Interviewer: A tyrosine flanked by an arginine and a serine marks this site on HxlR, an HTH-type transcriptional activator from Bacillota.

The target is: MGQRKESDNIRCPLEYGLKIFGSRWNARIICVLSAKEVLRYSELRKQIGNITDAVLAASLKSLIESEIVVRKSYDEVPPRVEYSLSEKGASVVPIIQSICKWSGIFYKL

The starting 77-residue minibinder is: SSAEELQAFAQELRRRLRAVLEELSKNGAGLSEEEIEQYIDDAVEQFDFNDLPPSERSKKIQEAAAKLYAKVVAANQ

Predicted starting complex, target first:
């Protein structure tokens, strides 16, 4: 791998990771889906709380393109659409948990 | 840009899409509330909020509504 996309010019594995889970909204989506396993769009929006459609739609698009979130559309009319973590996405959860543990040492109470 | 403007835009988008679906439901599509919500959520999730010149916001809503209208009509054939 290592080929840069259009404008990202990613030069090291850390930058790739930060692009995925360095956003608080991306991290929140990952955590909510880890806890709830499968959610529809409106359920996800409600579980995160305090998120706008513009932010949620953009974050989901990015996470789906990075194969962290799986969008599953069932063959119905209209299609029932559900979101969940991929195996790749599930592997991010321990990393986020480690960030929470480290931050908890220093975050003032 | 203010999060308030994007929030208001998204609310207006949802309102307009719902109006389209309710009209189609009255005219024979027979959409349940769950189906209406599912169509709206799908359209909002796929909407490109990053391409919203202020002068084109109303036009973008009309385009999304027309696309949804056509999608529902096609699905009921």
């Amino acid at each position: 791998m290592g080929q840069r996309k259009e404008s990202d010019n990613i030069r090291c594995p850390l930058e790739y990771g930060l692009k995925i889970f360095g956003s608080r909204w991306n991290a929140r989506i990952i955590c909510v889906l880890s806890a709830k396993e499968v959610l529809r769009y409106s359920e996800l929006r409600k579980q995160i709380g305090n998120i706008t459609d513009a932010v949620l739609a953009a974050s989901l698009k990015s996470l789906i393109e990075s194969e962290i979130v799986v969008r599953k559309s069932y063959d119905e009319v209209p299609p029932r659409v559900e979101y969940s973590l991929s195996e790749k996405g599930a592997s991010v959860v321990p990393i986020i948990q480690s960030i929470c543990k480290w931050s908890g040492i220093f975050y003032k109470l | 840009s203010s999060a308030e403007e994007l929030q208001a835009f998204a609310q207006e988008l949802r309102r307009r899409l719902r109006a389209v679906l309710e009209e189609l439901s009255k005219n024979g599509a027979g959409l349940s509330e769950e189906e209406i919500e599912q169509y709206i959520d799908d359209a909002v999730e796929q909407f490109d909020f990053n391409d919203l010149p202020p002068s084109e916001r109303s036009k973008k809503i009309q385009e999304a509504a027309a696309k949804l209208y056509a999608k529902v009509v096609a699905a009921n054939q």

What kind of evidence do we have?

Designer: Structures and binding changes alike come from computation, not measurement. Each round alters the best binder so far, the template, and is compared with it.

Interviewer: We begin with Q38L, Y39N and D42T, in the binder's second helix. Gln38 hydrogen-bonds to target Arg40 and, like Tyr39, rests against Pro78. Asp42 forms a salt bridge with target Arg71. How does the variant bind?

Designer: More weakly than the template, by prediction. Leu38 keeps Pro78 but cannot hydrogen-bond through its side chain, Asn39 only grazes that proline, and Thr42 has no charge for Arg71. New contacts elsewhere apparently fail to compensate.

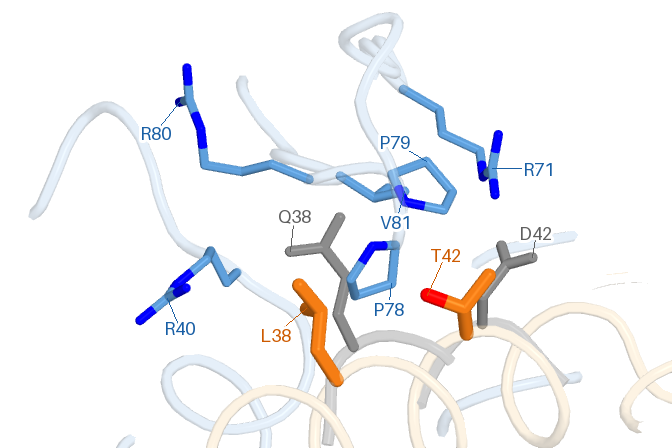
Q38L and D42T near target Arg40, Arg71 and Pro78, with old side chains gray, new ones orange and target residues blue. Throughout, dashed lines are the polar contacts of just the one model drawn; the text counts only contacts that most of the models share.

Interviewer: Next are Q7E and E35N. Gln7, in the first helix, lies against target Thr52, and Glu35, in the second, against Pro78. Which way does affinity move?

Designer: Upward, in the model, so this becomes the template. Both contacts survive, while Glu7 gains a salt bridge to target Arg45 and binder Glu34 gains one to Arg40. Better pairing with the target's positive charges probably helps.

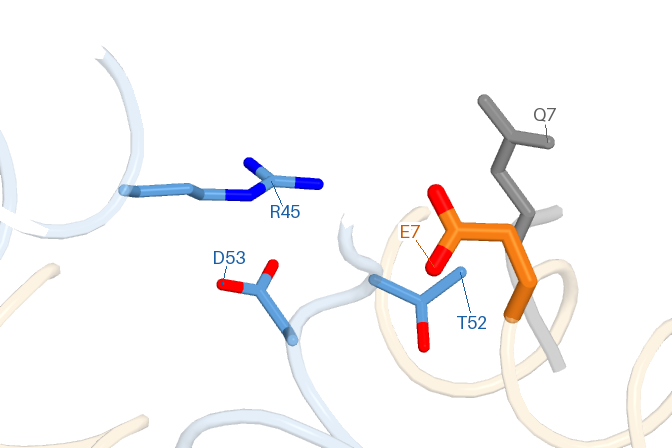
Q7E beside target Arg45, Thr52 and Asp53.

Interviewer: Now E34D, Q38D and E45L. Glu34 and Gln38 engage target Arg40. Glu45, also in the second helix, meets target Tyr41, hydrogen-bonds to Tyr83 and pairs with Arg71. How is binding affected?

Designer: Very negatively, the prediction says, and we keep the template. No reliable arrangement of the complex emerges. Leucine cannot reproduce those polar bonds, but blame can't be assigned to one change.

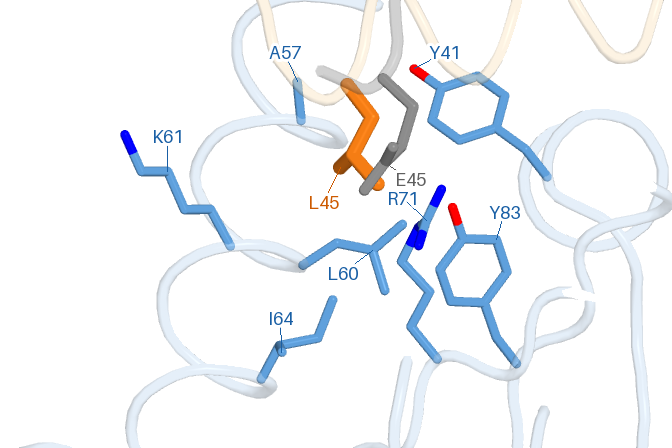
E45L among target Tyr41, Leu60, Arg71 and Tyr83.

Interviewer: Take L6A, D42E and E45Y. Leu6, in the first helix, touches target Ala54, while Asp42 and Glu45 share target Arg71. Stronger or weaker?

Designer: Predicted stronger, and all three carry forward. Ala6 loses its contact, but Glu42 keeps the salt bridge. Tyr45 lies against target Tyr41, Leu60, Lys61 and Arg71, with a backbone hydrogen bond to Lys61. Binder Asp41 also gains hydrogen bonds to target Ser42. A broad ring plausibly suits this mix of nonpolar surface and long basic side chains, though its contribution isn't isolated.

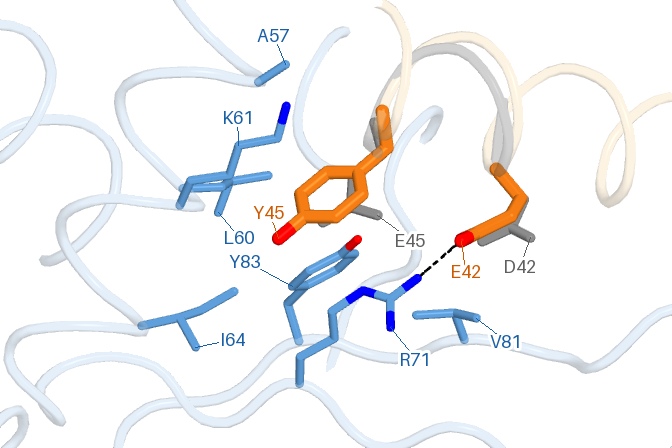
E45Y and D42E near target Leu60, Lys61 and Arg71.

Interviewer: Consider A29I, Q38D and Y45L. Ala29, in a loop, has no lasting contact. Gln38 bonds to target Arg40 and the Pro78 backbone, and Tyr45 fills the patch around Leu60. Does this raise, lower or preserve binding?

Designer: It lowers predicted binding sharply, so the template stays. The model cannot place this binder with confidence. Shortening two interface side chains may remove too much support.

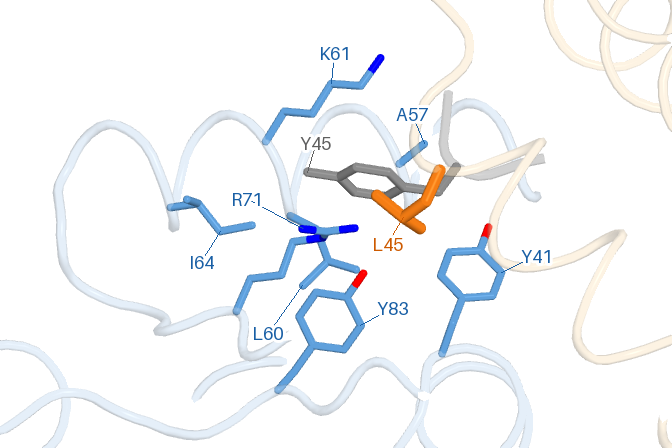
Y45L facing target Tyr41, Leu60 and Lys61.

Interviewer: Then Y45L with K71E. Tyr45 spans target Tyr41 to Arg71, while binder Lys71, in the third helix, has no steady partner. Does binding improve?

Designer: No, computed binding declines steeply, and neither is kept. Leu45 touches target Ala57, Leu60 and Tyr83 but gives up Tyr41 and Arg71. Glu71 finds no partner either. That points toward the missing ring, though the charge reversal could matter indirectly.

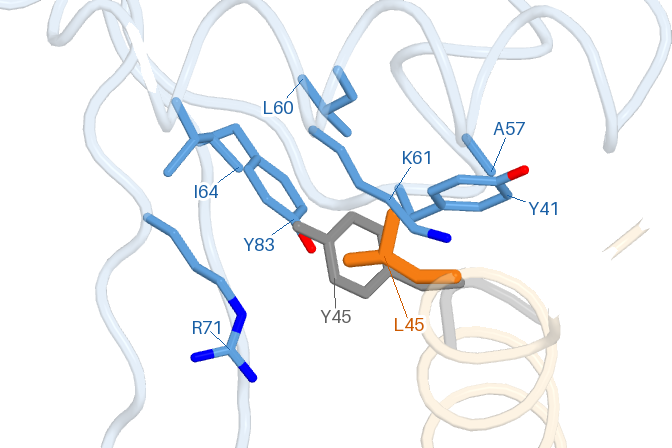
Y45L with target Ala57, Leu60, Arg71 and Tyr83.

Interviewer: How does a variant with A3L, A6F and Q38D compare? In the first helix, Ala3 brushes target Thr52 and Ala6 has no regular contact. Gln38 bonds to Arg40 and Pro78.

Designer: It is predicted to bind far more weakly than the template, which stands. The larger residues add no contact. Asp38 gains a salt bridge to target Arg40 but loses the backbone bond to Pro78, so glutamine's reach and ability to donate a hydrogen bond may be worth more than charge.

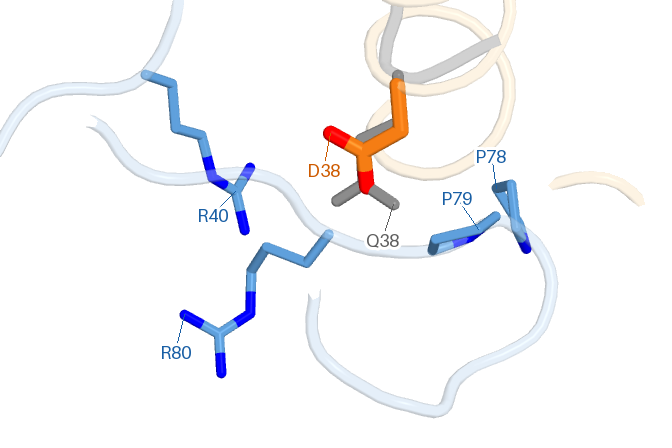
Q38D beside target Arg40, Pro78 and Pro79.

Interviewer: Next, E34D and E37T, in the second helix. Glu34 pairs with target Arg40, and Glu37 skims target Ser42. Where does affinity go?

Designer: Upward, as modelled, giving a new template. Asp34 keeps the salt bridge and Thr37 still only skims the serine, so the contacts don't explain the gain. It does show that E34D can be tolerated, despite its part in round three.

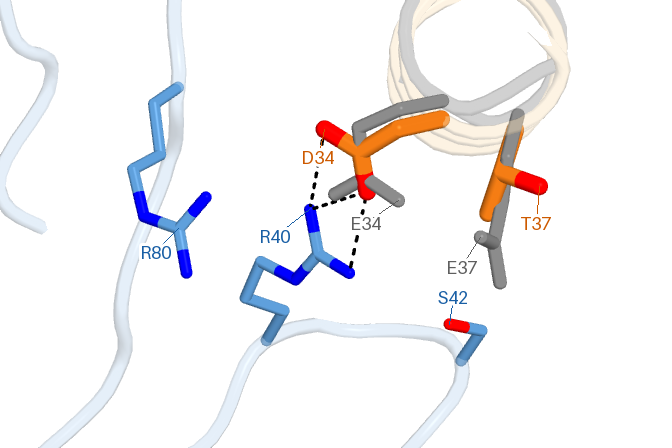
E34D and E37T near target Arg40 and Ser42.

Interviewer: What do D41G and V44L do to binding? In the second helix, Asp41 nestles against target Tyr41 and hydrogen-bonds to Ser42's side chain and backbone. Val44 touches target Tyr41 and Asp53.

Designer: The predicted effect is strongly negative, so both are dropped. Leu44 keeps valine's partners, but Gly41 hardly reaches the target. Glycine removes the hydrogen-bonding side chain and tends to loosen helices, making it the likelier cause.

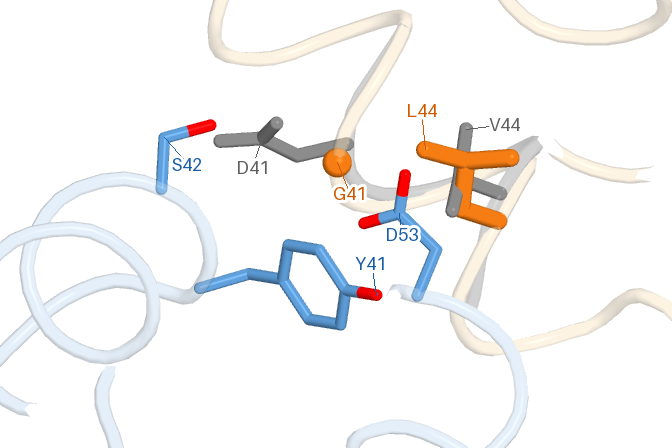
V44L and D41G against target Tyr41, Ser42 and Asp53.

Interviewer: Now E7Y, R14D and D41Y. Glu7 pairs with target Arg45. Arg14, also in the first helix, sits near that like charge but pairs with Asp53. Asp41 holds target Ser42. Stronger or weaker?

Designer: Much weaker by prediction, with no trustworthy pose, and the template holds. The changes remove the charges behind both salt bridges and put a bulky ring where a small acid fits. Any of these could hurt.

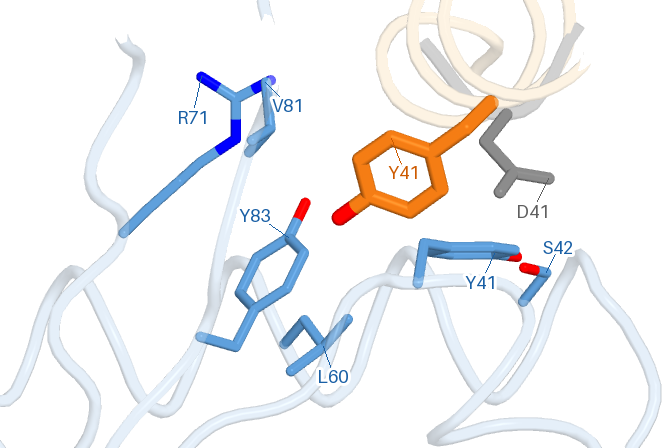
D41Y laid onto the earlier design's pose, near target Tyr41, Ser42 and Tyr83.

Interviewer: Consider E42K and F47T. Glu42 pairs with target Arg71, and Phe47, in a loop, just grazes Lys61. Is binding raised, lowered or preserved?

Designer: Greatly lowered in the calculation, so neither stays. The docking is uncertain, but lysine would be expected to repel the arginine. Losing the phenylalanine might also unsettle the binder's fold.

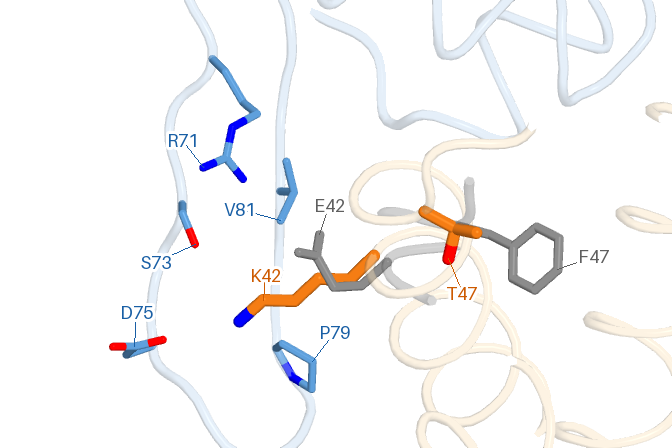
E42K and F47T, with target Arg71, Pro79 and Val81.

Interviewer: With A6F, D41G and Q46N, does binding improve? Ala6 now brushes target Thr52, Asp41 bonds to Ser42, and Gln46, in the second helix, lightly touches target Lys61 and Arg71.

Designer: No, predicted binding falls heavily, and we retain the template. There is no dependable complex to inspect. Asp41 has the most contact to lose, so I suspect its removal.

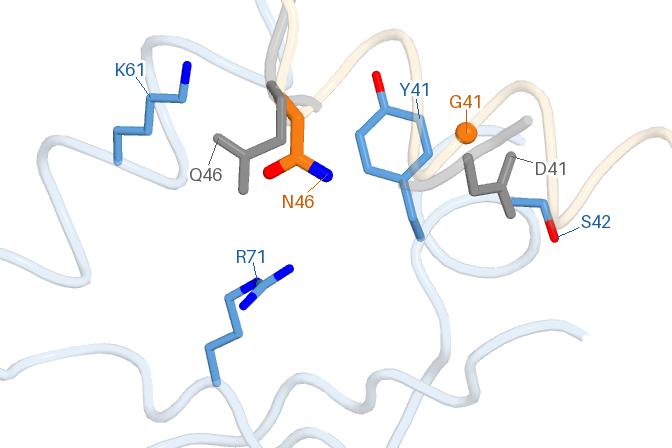
D41G and Q46N near target Tyr41, Ser42, Lys61 and Arg71.

Interviewer: Describe the variant with A6F and V72I. Ala6 is just within reach of target Thr52, and Val72, in the third helix, has no consistent contact.

Designer: It is expected to bind more weakly than the template and is set aside. Phe6 reaches target Ala54, while Ile72 stays off the interface. However, binder Glu7 ends up near target Asp53, a like charge, and Val44 loses target Tyr41. The added bulk may disturb the fit.

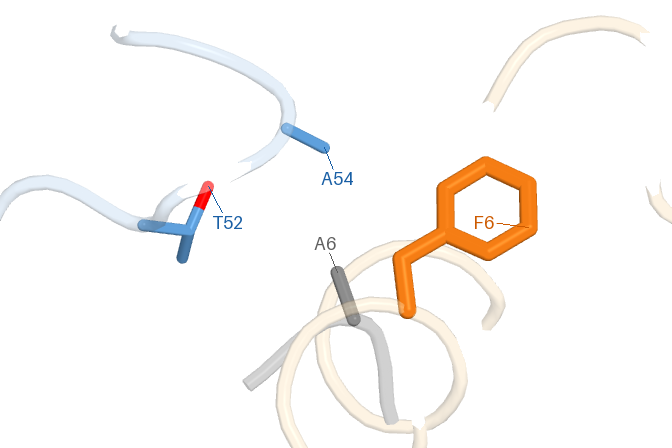
A6F beside target Thr52 and Ala54.

Interviewer: Which direction does affinity take with S2F and D41G? Ser2, in the first helix, has no stable contact, and Asp41 meets target Tyr41 and Ser42.

Designer: Far downward, the model says, leaving the template unchanged. Phe2 engages nothing, and Gly41 again loses the hydrogen bonds. With the other change away from the interface, this strengthens the case that Asp41 matters.

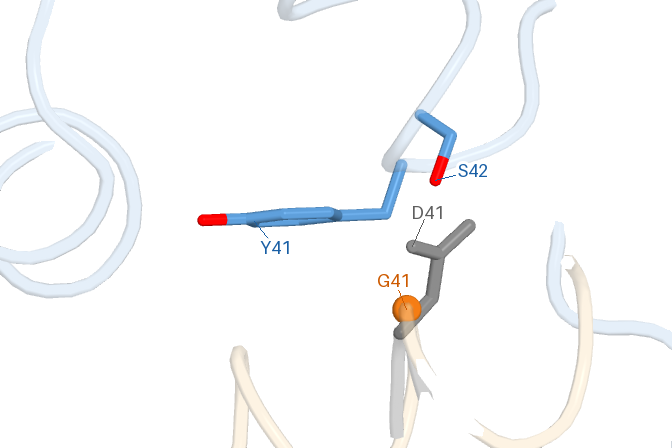
D41G opposite target Tyr41 and Ser42.

Interviewer: How is binding affected by A6F, V44L and K71E? Ala6 skims target Thr52, Val44 sits against Tyr41 and Asp53, and binder Lys71 has no regular partner.

Designer: Very negatively, in the prediction, so nothing carries forward. No convincing pose appears to explain it. Asp41 is intact here, so V44L can't be assumed harmless in round nine.

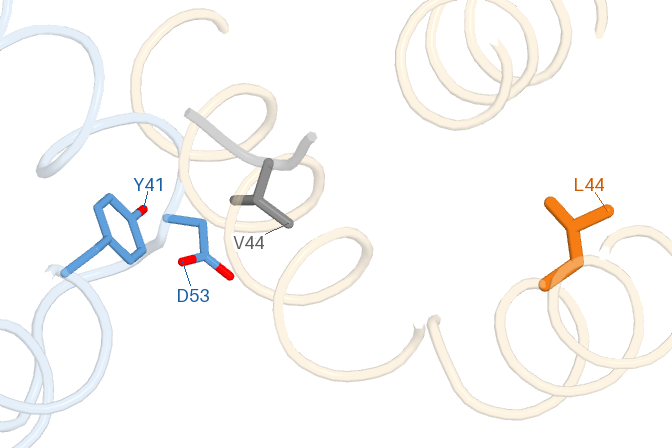
V44L laid onto the earlier design's pose, beside target Tyr41 and Asp53.

Interviewer: Take Q38D, D41G and Y45L. Gln38 now bonds to target Arg40 and the Pro79 backbone, Asp41 to Ser42, and Tyr45 covers the Leu60 patch. Stronger or weaker?

Designer: Predicted far weaker, and the template stays. The binder shifts: Asp38 takes over target Ser42, Gly41 scarcely touches Tyr41, and Leu45 meets Ala57, Leu60, Lys61 and Tyr83. Binder Asp34 trades Arg40 for Lys46, and Glu7 loses Arg45. The original side chains probably hold the helix in register together.

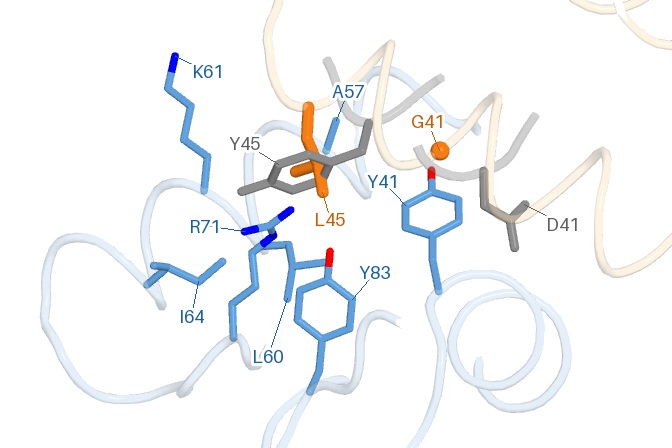
Y45L and D41G with target Tyr41, Ala57, Leu60 and Tyr83.

Interviewer: Which design is best overall?

Designer: The one from round eight, carrying L6A, Q7E, E34D, E35N, E37T, D42E and E45Y. It is predicted to bind far better than the start, with a confidently modelled interface.

Its sequence is: SSAEEAEAFAQELRRRLRAVLEELSKNGAGLSEDNITQYIDEAVYQFDFNDLPPSERSKKIQEAAAKLYAKVVAANQ

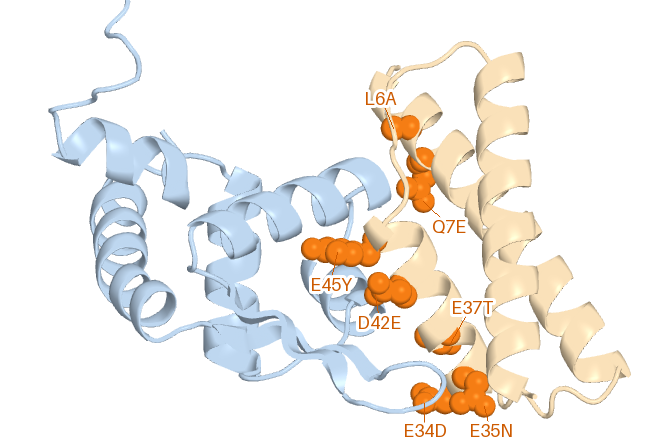
The final complex, target pale blue and binder pale orange, with side chains that differ from the start as orange spheres.

Interviewer: So what does this target want?

Designer: The predictions favor a second helix carrying most of the interface: glutamine at binder position 38 for target Arg40 and the proline loop, aspartate at 41 for Ser42, a compact valine at 44, and tyrosine at 45 across Tyr41, Leu60, Lys61 and Arg71. They favor acids at binder positions 7, 34 and 42, facing target Arg45, Arg40 and Arg71, and retain Arg14 opposite target Asp53. Binder Asn35 and Tyr39 cover Pro78, and Phe49 rests on Asp53 and Ala54.

They disfavor binder variants with aspartate or leucine at 38, glycine or tyrosine at 41, lysine or threonine at 42, leucine at 44 or 45, or phenylalanine at 6. Every change comes in company, so these are patterns across variants rather than isolated effects.